Q: The target is an EthD domain-containing protein from Sphingomonas.

Target sequence: MTIAFAVPRGRTAGNLAPPPPFEQRIVPPAAPGRGQIMVKFTILLKRKPSLTHDQFVEHHRNIHADLFMSVAVVKATVRRYVQQHALPVELPGMPPVKYDGVTELWFDDVEALERCFSDSEYLQRIRPDEESFLDLHGCDFIVSRENVVKA

Starting minibinder: SDELKRLAERVERALRESGDGDVSLFRAWMAAKQASSDPSFDEEERRRIRRMLDRLAREARRRARRRAAAQQ

This is the structural model for those sequences.
């Protein structure tokens, strides 16, 4: 019995070649400047219990990201894709971190988000990889709009 | 609870729909996933919600496989 983890899964970048200089990596959103606000899908990621944090990060950066970006619906709908990986930082008075990482995906609207994650190729190719490295019941998500207070 | 009953009915409806109902499975999955983190549900109710998530995910994969096979 396969547990489907299509939607609130971290689709998250792993090992990419060194990123280009920061300014070049942030392509100005061609979309929404003029009254259209993009939708952001944020996914809080827990790794499978059988993996260490570092094993999760390596797979996420190096395997999952390439697979995710290879799928046609992803290319057509995801405008920006950012992975975050938890640092082993202990801040006084703060509880331990609950997640191994965060995936951020930007879409033109909710319909595009829904089209991406309900797509057959996504479900057949990306979804099994998500099942291989994530504790999907422990992952959470939010669909939101950004309000940029300081750039 | 009444909220769990409504969620279950939504999930069952999405599972029964045939044809191009993949978005309805995804929407039902999102609703169930949000509910799985809701502190107003007790542990038994959360187990039921997790089972709904598993059922929805299985059906989505099954439909995707059928579409792939039909295109051959």

A: Every structure and outcome here reflects a computed view of the interface, not a laboratory measurement.

Q: What do V23T and R27Y do to the binder?

A: They are predicted to weaken binding greatly, so the starting design remains the baseline. Val23 and Arg27, on binder helix 2, both rest against target Glu114, and Arg27 forms a salt bridge with it. The variant cannot be placed reliably, perhaps partly because tyrosine lacks the charge for that bridge.

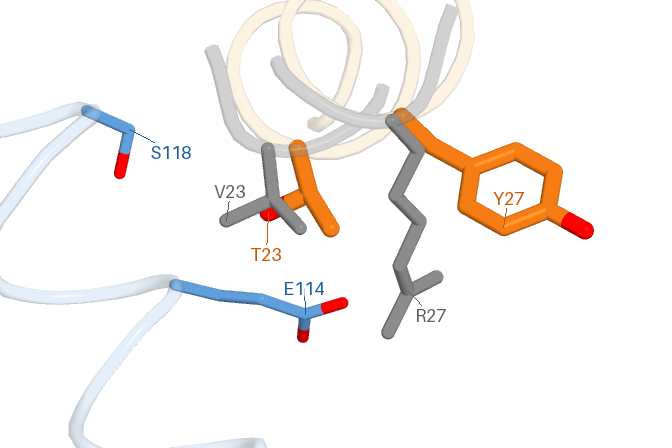
V23T and R27Y on the earlier pose near target Glu114 and Ser118, with old side chains gray, new ones orange and target residues blue. In every panel, a dashed line is a polar contact in that particular model; some don't hold up in repeat predictions, and the text doesn't count them.

Q: What about K5R with R61Q?

A: This pair is predicted to strengthen binding and becomes the baseline. On helix 3, Arg61's salt bridge to target Glu131 gives way to a hydrogen bond from Gln61 to the backbone of target Leu123, and the pose shifts. Position 5, on helix 1, has no stable contact either way, making the glutamine amide the likelier contributor, though neither swap is isolated.

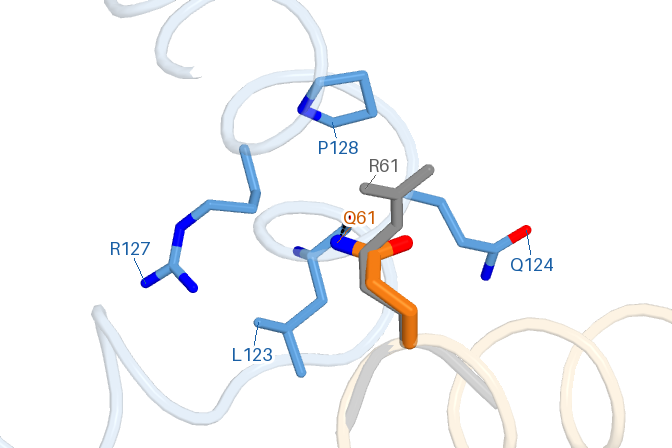
R61Q near target Leu123 and Gln124, with the old binder overlaid on the new pose.

Q: How do R10G, F26L, Q34Y and A64S fare?

A: Predicted binding weakens sharply, and the baseline stays. Before the swaps, binder Phe26 nestles against target Leu113, Glu114 and Phe117, binder Gln34 meets target Phe141, and binder Ala64 lies against target Ser120, Leu123 and Gln124. Arg10 has no lasting contact. No dependable pose emerges afterward; leucine may fill the aromatic ring's space poorly, while glycine could loosen helix 1.

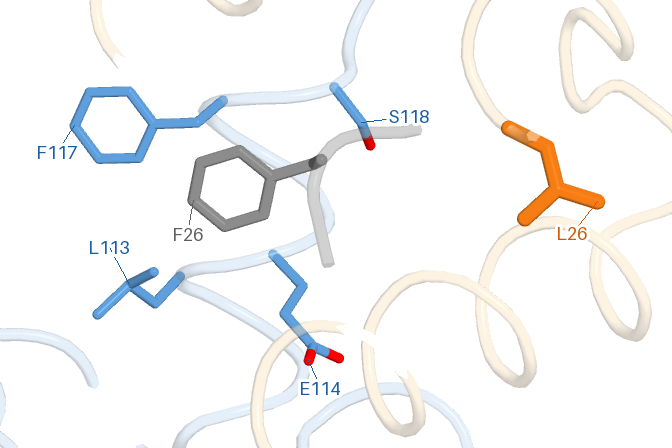
F26L on the earlier pose, beside target Leu113, Glu114 and Phe117.

Q: And R10E, D54S, A64M and A68R?

A: They are predicted to weaken binding severely and are dropped. On baseline helix 3, Asp54 hydrogen-bonds to target His137, Ala64 sits close against the target, and Ala68 grazes target Gln124. Serine may be too short and methionine too bulky, but the variant's placement is too uncertain to tell.

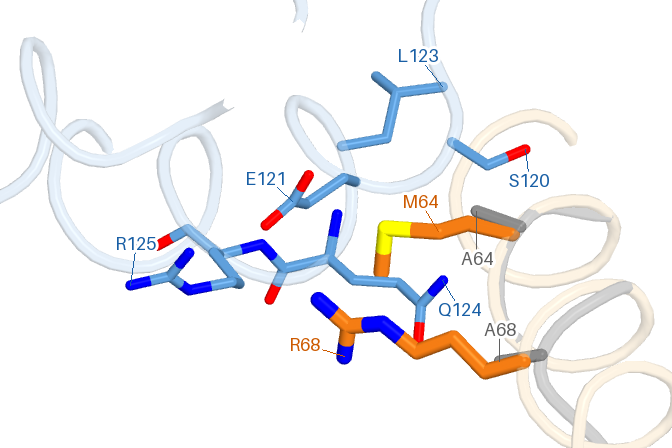
A64M and A68R on the earlier pose, near target Ser120, Leu123 and Gln124.

Q: What happens with Q34R and A57L?

A: Predicted binding is essentially unchanged, so neither is kept. Binder position 34 loses its contact with target Phe141, while Leu57 on helix 3 leans against target Arg127, which alanine hardly reaches. The loss and gain may cancel.

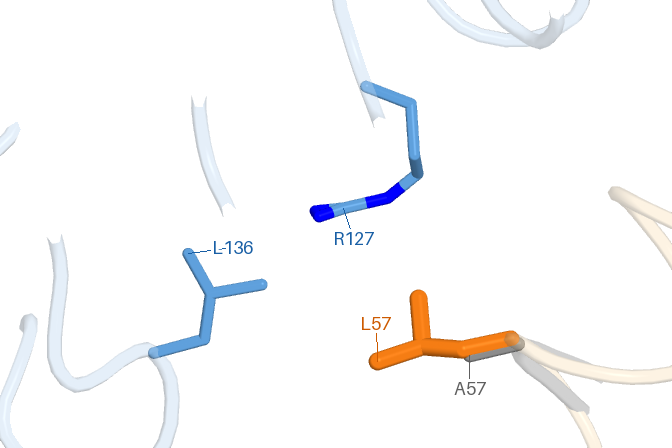
A57L beside target Arg127 and Leu136.

Q: Suppose the swaps are V23A, D54N, R65M and R67Y?

A: Binding is predicted to weaken greatly, and the baseline holds. Binder Ala23 and Asn54 only skim target Glu114 and His137, where valine gave packing and aspartate a hydrogen bond. Position 65 loses a faint contact with target Gln124, although Tyr67 settles against target Ser120. The shifted pose also loses hydrogen bonds to target Leu136, Leu123 and Gln124, suggesting disruption well beyond the swapped residues.

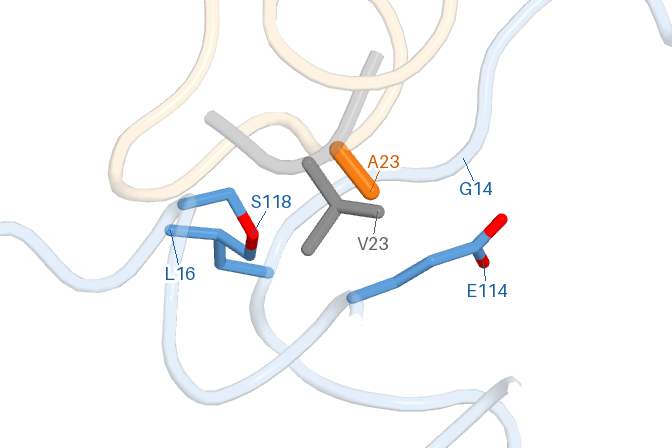
V23A near target Glu114 and Ser118, with the old binder overlaid on the new pose.

Q: What comes of G21A, R27A, L53I and Q61V?

A: This step is predicted to weaken binding drastically and is discarded. In the baseline, the backbone of loop residue Gly21 hydrogen-bonds to target Ser118, and Leu53 contacts target His137. Ala27 cannot keep the bridge to target Glu114, nor can Val61's side chain hydrogen-bond to target Leu123. Either loss could matter, but there is no trustworthy pose to inspect.

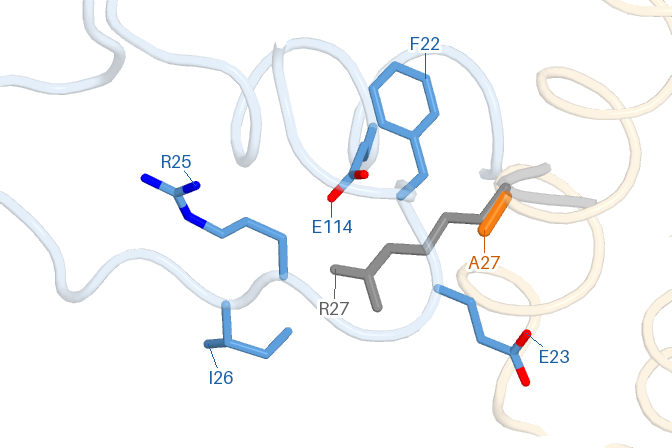
R27A on the earlier pose, with target Glu23, Arg25 and Glu114.

Q: How about R27D and A60S?

A: Modelled binding weakens steeply, so both are left behind. Asp27 would put a negative charge near target Glu114, plausibly turning attraction into repulsion. Ser60 adds polarity where binder Ala60 meets the hydrophobic target Leu123. The new contacts remain unresolved.

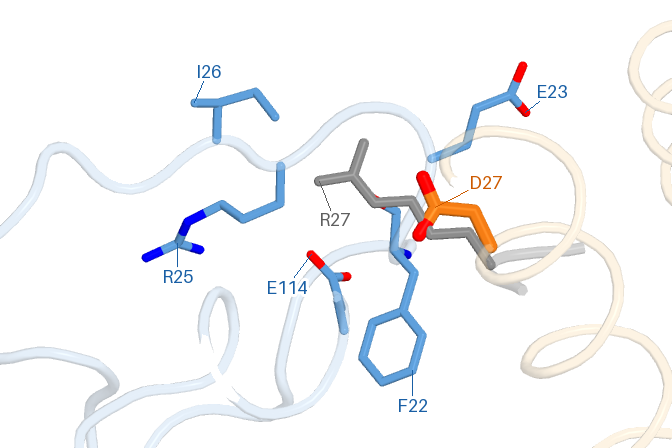
R27D on the earlier pose, with target Glu23, Arg25 and Glu114.

Q: And R27D paired with V23S?

A: That too is predicted to weaken binding greatly, leaving the baseline in place. Both swaps replace binder residues lying against target Glu114, and no clear arrangement results. Charge repulsion again fits, though losing valine's nonpolar surface may contribute.

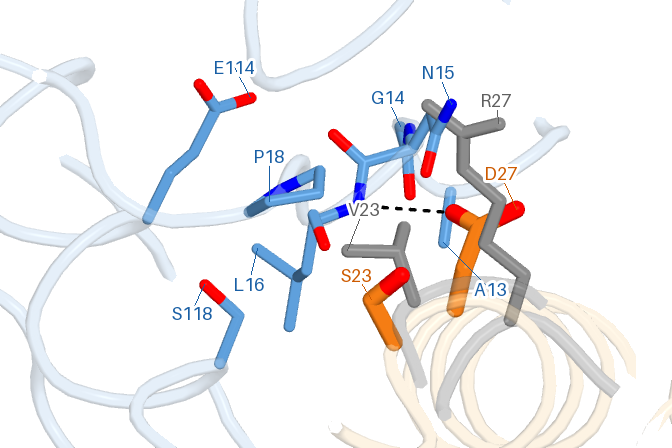
R27D and V23S with target Leu16, Glu114 and Ser118.

Q: What do R13Y and S37P do?

A: They weaken predicted binding by a wide margin and are not kept. Binder Arg13 on helix 1 has no regular partner, but Ser37 on helix 2 hydrogen-bonds to target Asp140. Proline removes that hydroxyl and tends to distort helices, which may explain why the variant has no convincing placement.

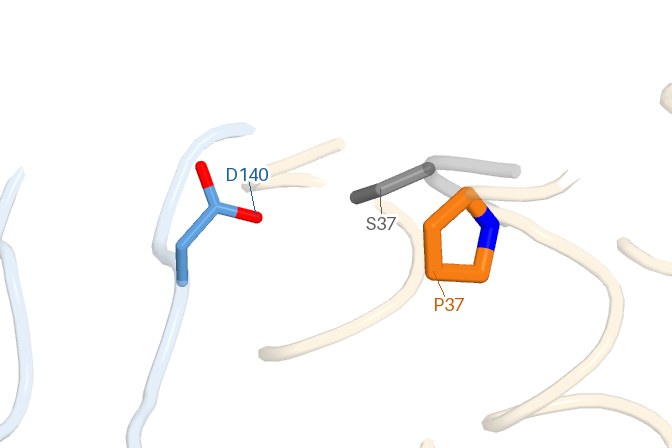
S37P on the earlier pose, beside target Asp140.

Q: What about D2E and A68L?

A: Together they are predicted to strengthen binding, giving a new baseline. Where Ala68 only brushes target Gln124, Leu68 lies against both it and target Ser120, presumably through its longer reach. Position 2 still has no consistent contact. As the pose shifts, binder Lys33 gains a salt bridge to target Asp140 but loses its hydrogen bond to target Leu136, and hydrogen bonding to target Gln124 passes from binder Ala64 to Gln61.

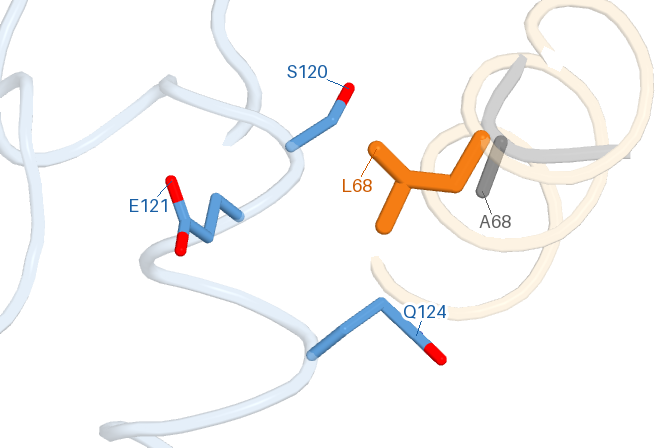
A68L near target Ser120 and Gln124, with the old binder overlaid on the new pose.

Q: How does a step with A57I, E59I, A60Q and R63Y turn out?

A: It is predicted to weaken binding, so the baseline stands. On helix 3, Ile57 and Gln60 make fuller contact than the alanines with target Arg127 and Leu123, respectively, while positions 59 and 63 stay unengaged. However, the pose moves, costing binder Trp29 its contact with target Phe141, Lys33 its salt bridge, and Gln61 a hydrogen bond to target Gln124. Added bulk may displace more useful interactions.

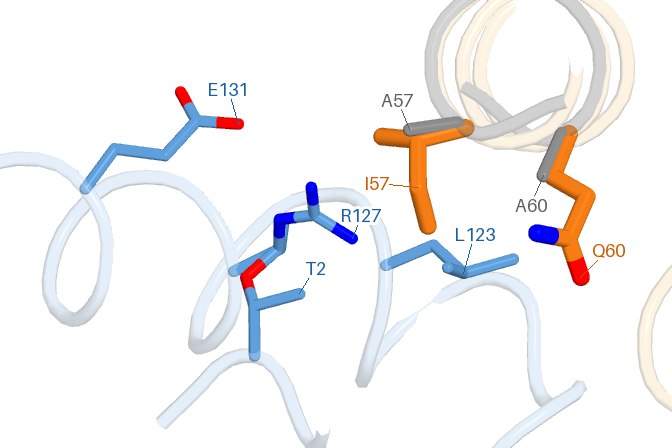
A60Q and A57I near target Leu123 and Arg127, with the old binder overlaid on the new pose.

Q: And D22N, K33Q, S36L and L53I?

A: Binding is predicted to strengthen, and these swaps join the baseline. In a shifted pose, binder position 33 gives up its bridge to target Asp140 and backbone bonds to target His137 and Cys139. Gln33 instead hydrogen-bonds to the backbone of target Leu136, still lying against target Phe141. Leu36 adds a contact with target His137, Ile53 preserves one, and loop position 22 stays peripheral. More nonpolar surface around that histidine may help, but no swap earns the credit alone.

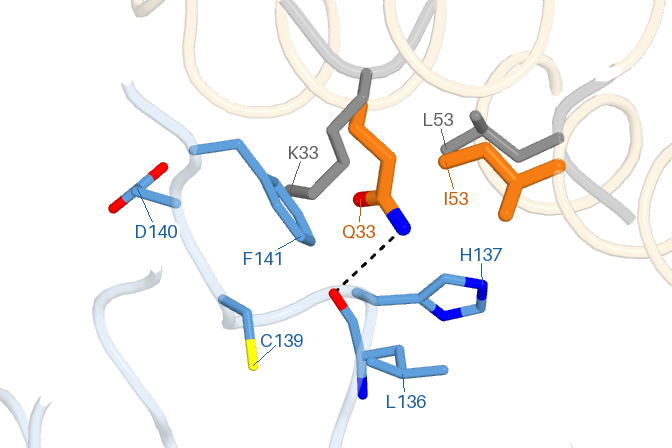
K33Q and L53I with target Leu136, His137, Asp140 and Phe141.

Q: What follows from V23L and Q61D?

A: The pair is predicted to weaken binding and is set aside. Binder Leu23 meets target Glu114 as valine does, but Asp61 loses the hydrogen bond to target Leu123's backbone. Unlike glutamine, charged aspartate has no side-chain donor, a possible reason. The pose also shifts, and binder Arg67 no longer rests on target Ser120.

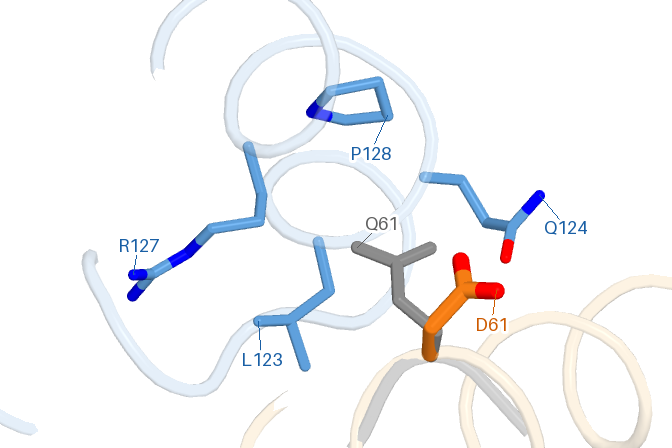
Q61D beside target Leu123 and Gln124.

Q: How about W29N and D54L?

A: Predicted binding weakens greatly, and the baseline is retained. Asn29 removes the broad ring that helix 2 lays against target Phe141, and Leu54 cannot reproduce aspartate's hydrogen bond to target His137. Both are plausible causes, though the variant's position is uncertain.

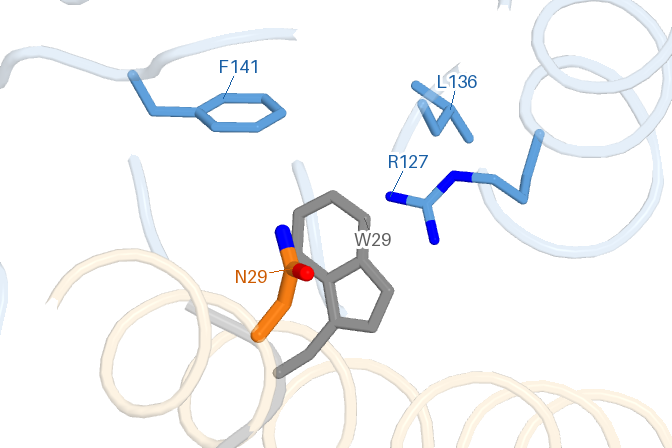
W29N on the earlier pose, near target Arg127, Leu136 and Phe141.

Q: What do F26Q, R50V, I53V and L68E bring?

A: They are predicted to weaken binding severely, so none carries forward. Polar side chains replace binder Phe26 beside target Leu113 and Phe117, and binder Leu68 beside target Ser120 and Gln124. The valines shorten side chains flanking target His137. Lost packing is a reasonable inference, although no reliable complex emerges.

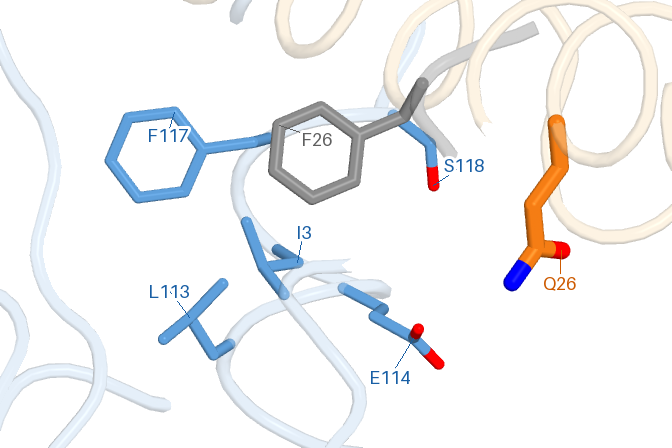
F26Q on the earlier pose, beside target Leu113, Glu114 and Phe117.

Q: And F26L, W29I, A31L and Q34I?

A: This set is predicted to weaken binding sharply and is dropped. Helix 2 loses the rings facing target Phe117 and Phe141, whereas binder Ala31 and Gln34 have little or no contact to lose. The new geometry is unclear, but the result suggests that hydrophobicity alone may not substitute for aromatic shape.

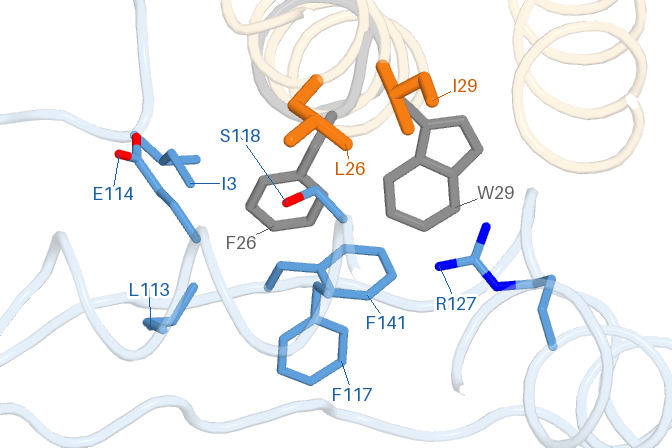
F26L and W29I on the earlier pose, near target Leu113, Phe117 and Phe141.

Q: What happens with G21H, M30W, Q34I and R50N?

A: Binding is predicted to weaken greatly, so the baseline stays. Binder Trp30 keeps methionine's contacts with target Phe41 and Phe141, and position 21 remains unengaged. Ile34 now meets target His137, which position 50 releases. The pose shifts, undoing binder Gln33's hydrogen bond and the packing of Arg27 and Ala60 against target Glu114 and Leu123. Tryptophan's bulk might force that movement, but its effect is not isolated.

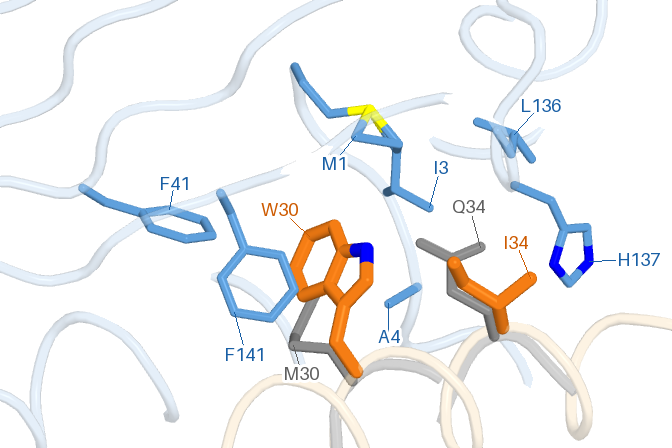
M30W and Q34I near target Phe41, His137 and Phe141, with the old binder overlaid on the new pose.

Q: Which design comes out best overall?

A: The one carrying D2E, K5R, D22N, K33Q, S36L, L53I, R61Q and A68L. Together these are predicted to strengthen binding greatly over the start, with a confidently modelled interface.

Final sequence: SEELRRLAERVERALRESGDGNVSLFRAWMAAQQALSDPSFDEEERRRIRRMIDRLAREAQRRARRRLAAQQ

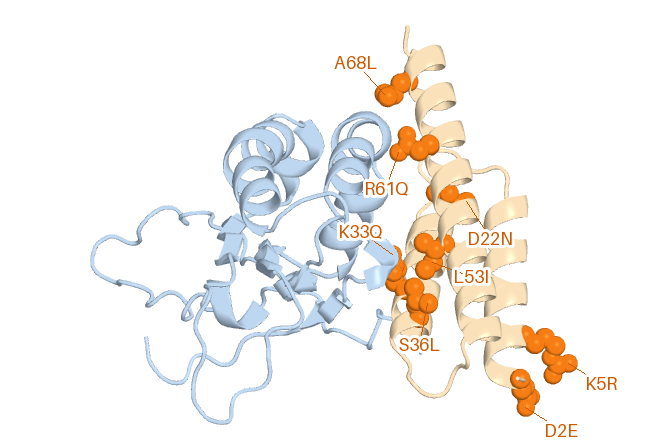
The final complex, with the target pale blue, the binder pale orange and side chains that differ from the start as orange spheres.

Q: What does this target want from a binder?

A: The predictions favor an interface built on binder helices 2 and 3, although grouped swaps make each preference an inference. On helix 2, they favor compact Val23 and positive Arg27 at target Glu114, aromatic Phe26 at target Leu113 and Phe117, and aromatic Trp29 with flexible Met30 at target Phe141. Polar Gln33 and Ser37 supply hydrogen bonds to the target's Leu136 backbone and Asp140.

Around target His137, they favor packing from binder Leu36, Arg50 and Ile53, plus a hydrogen bond from Asp54. Farther along helix 3, small Ala60 and Ala64, the Gln61 amide and nonpolar Leu68 fit the target's Ser120, Leu123 and Gln124, supported by binder Arg65 and Arg67.

The predictions disfavor designs that remove the binder's positive charge at 27, its rings at 26 and 29 or its aspartate at 54, and those that place proline at 37 or aspartate at 61. They also argue against extra bulk that gains a local contact while costing hydrogen bonds elsewhere.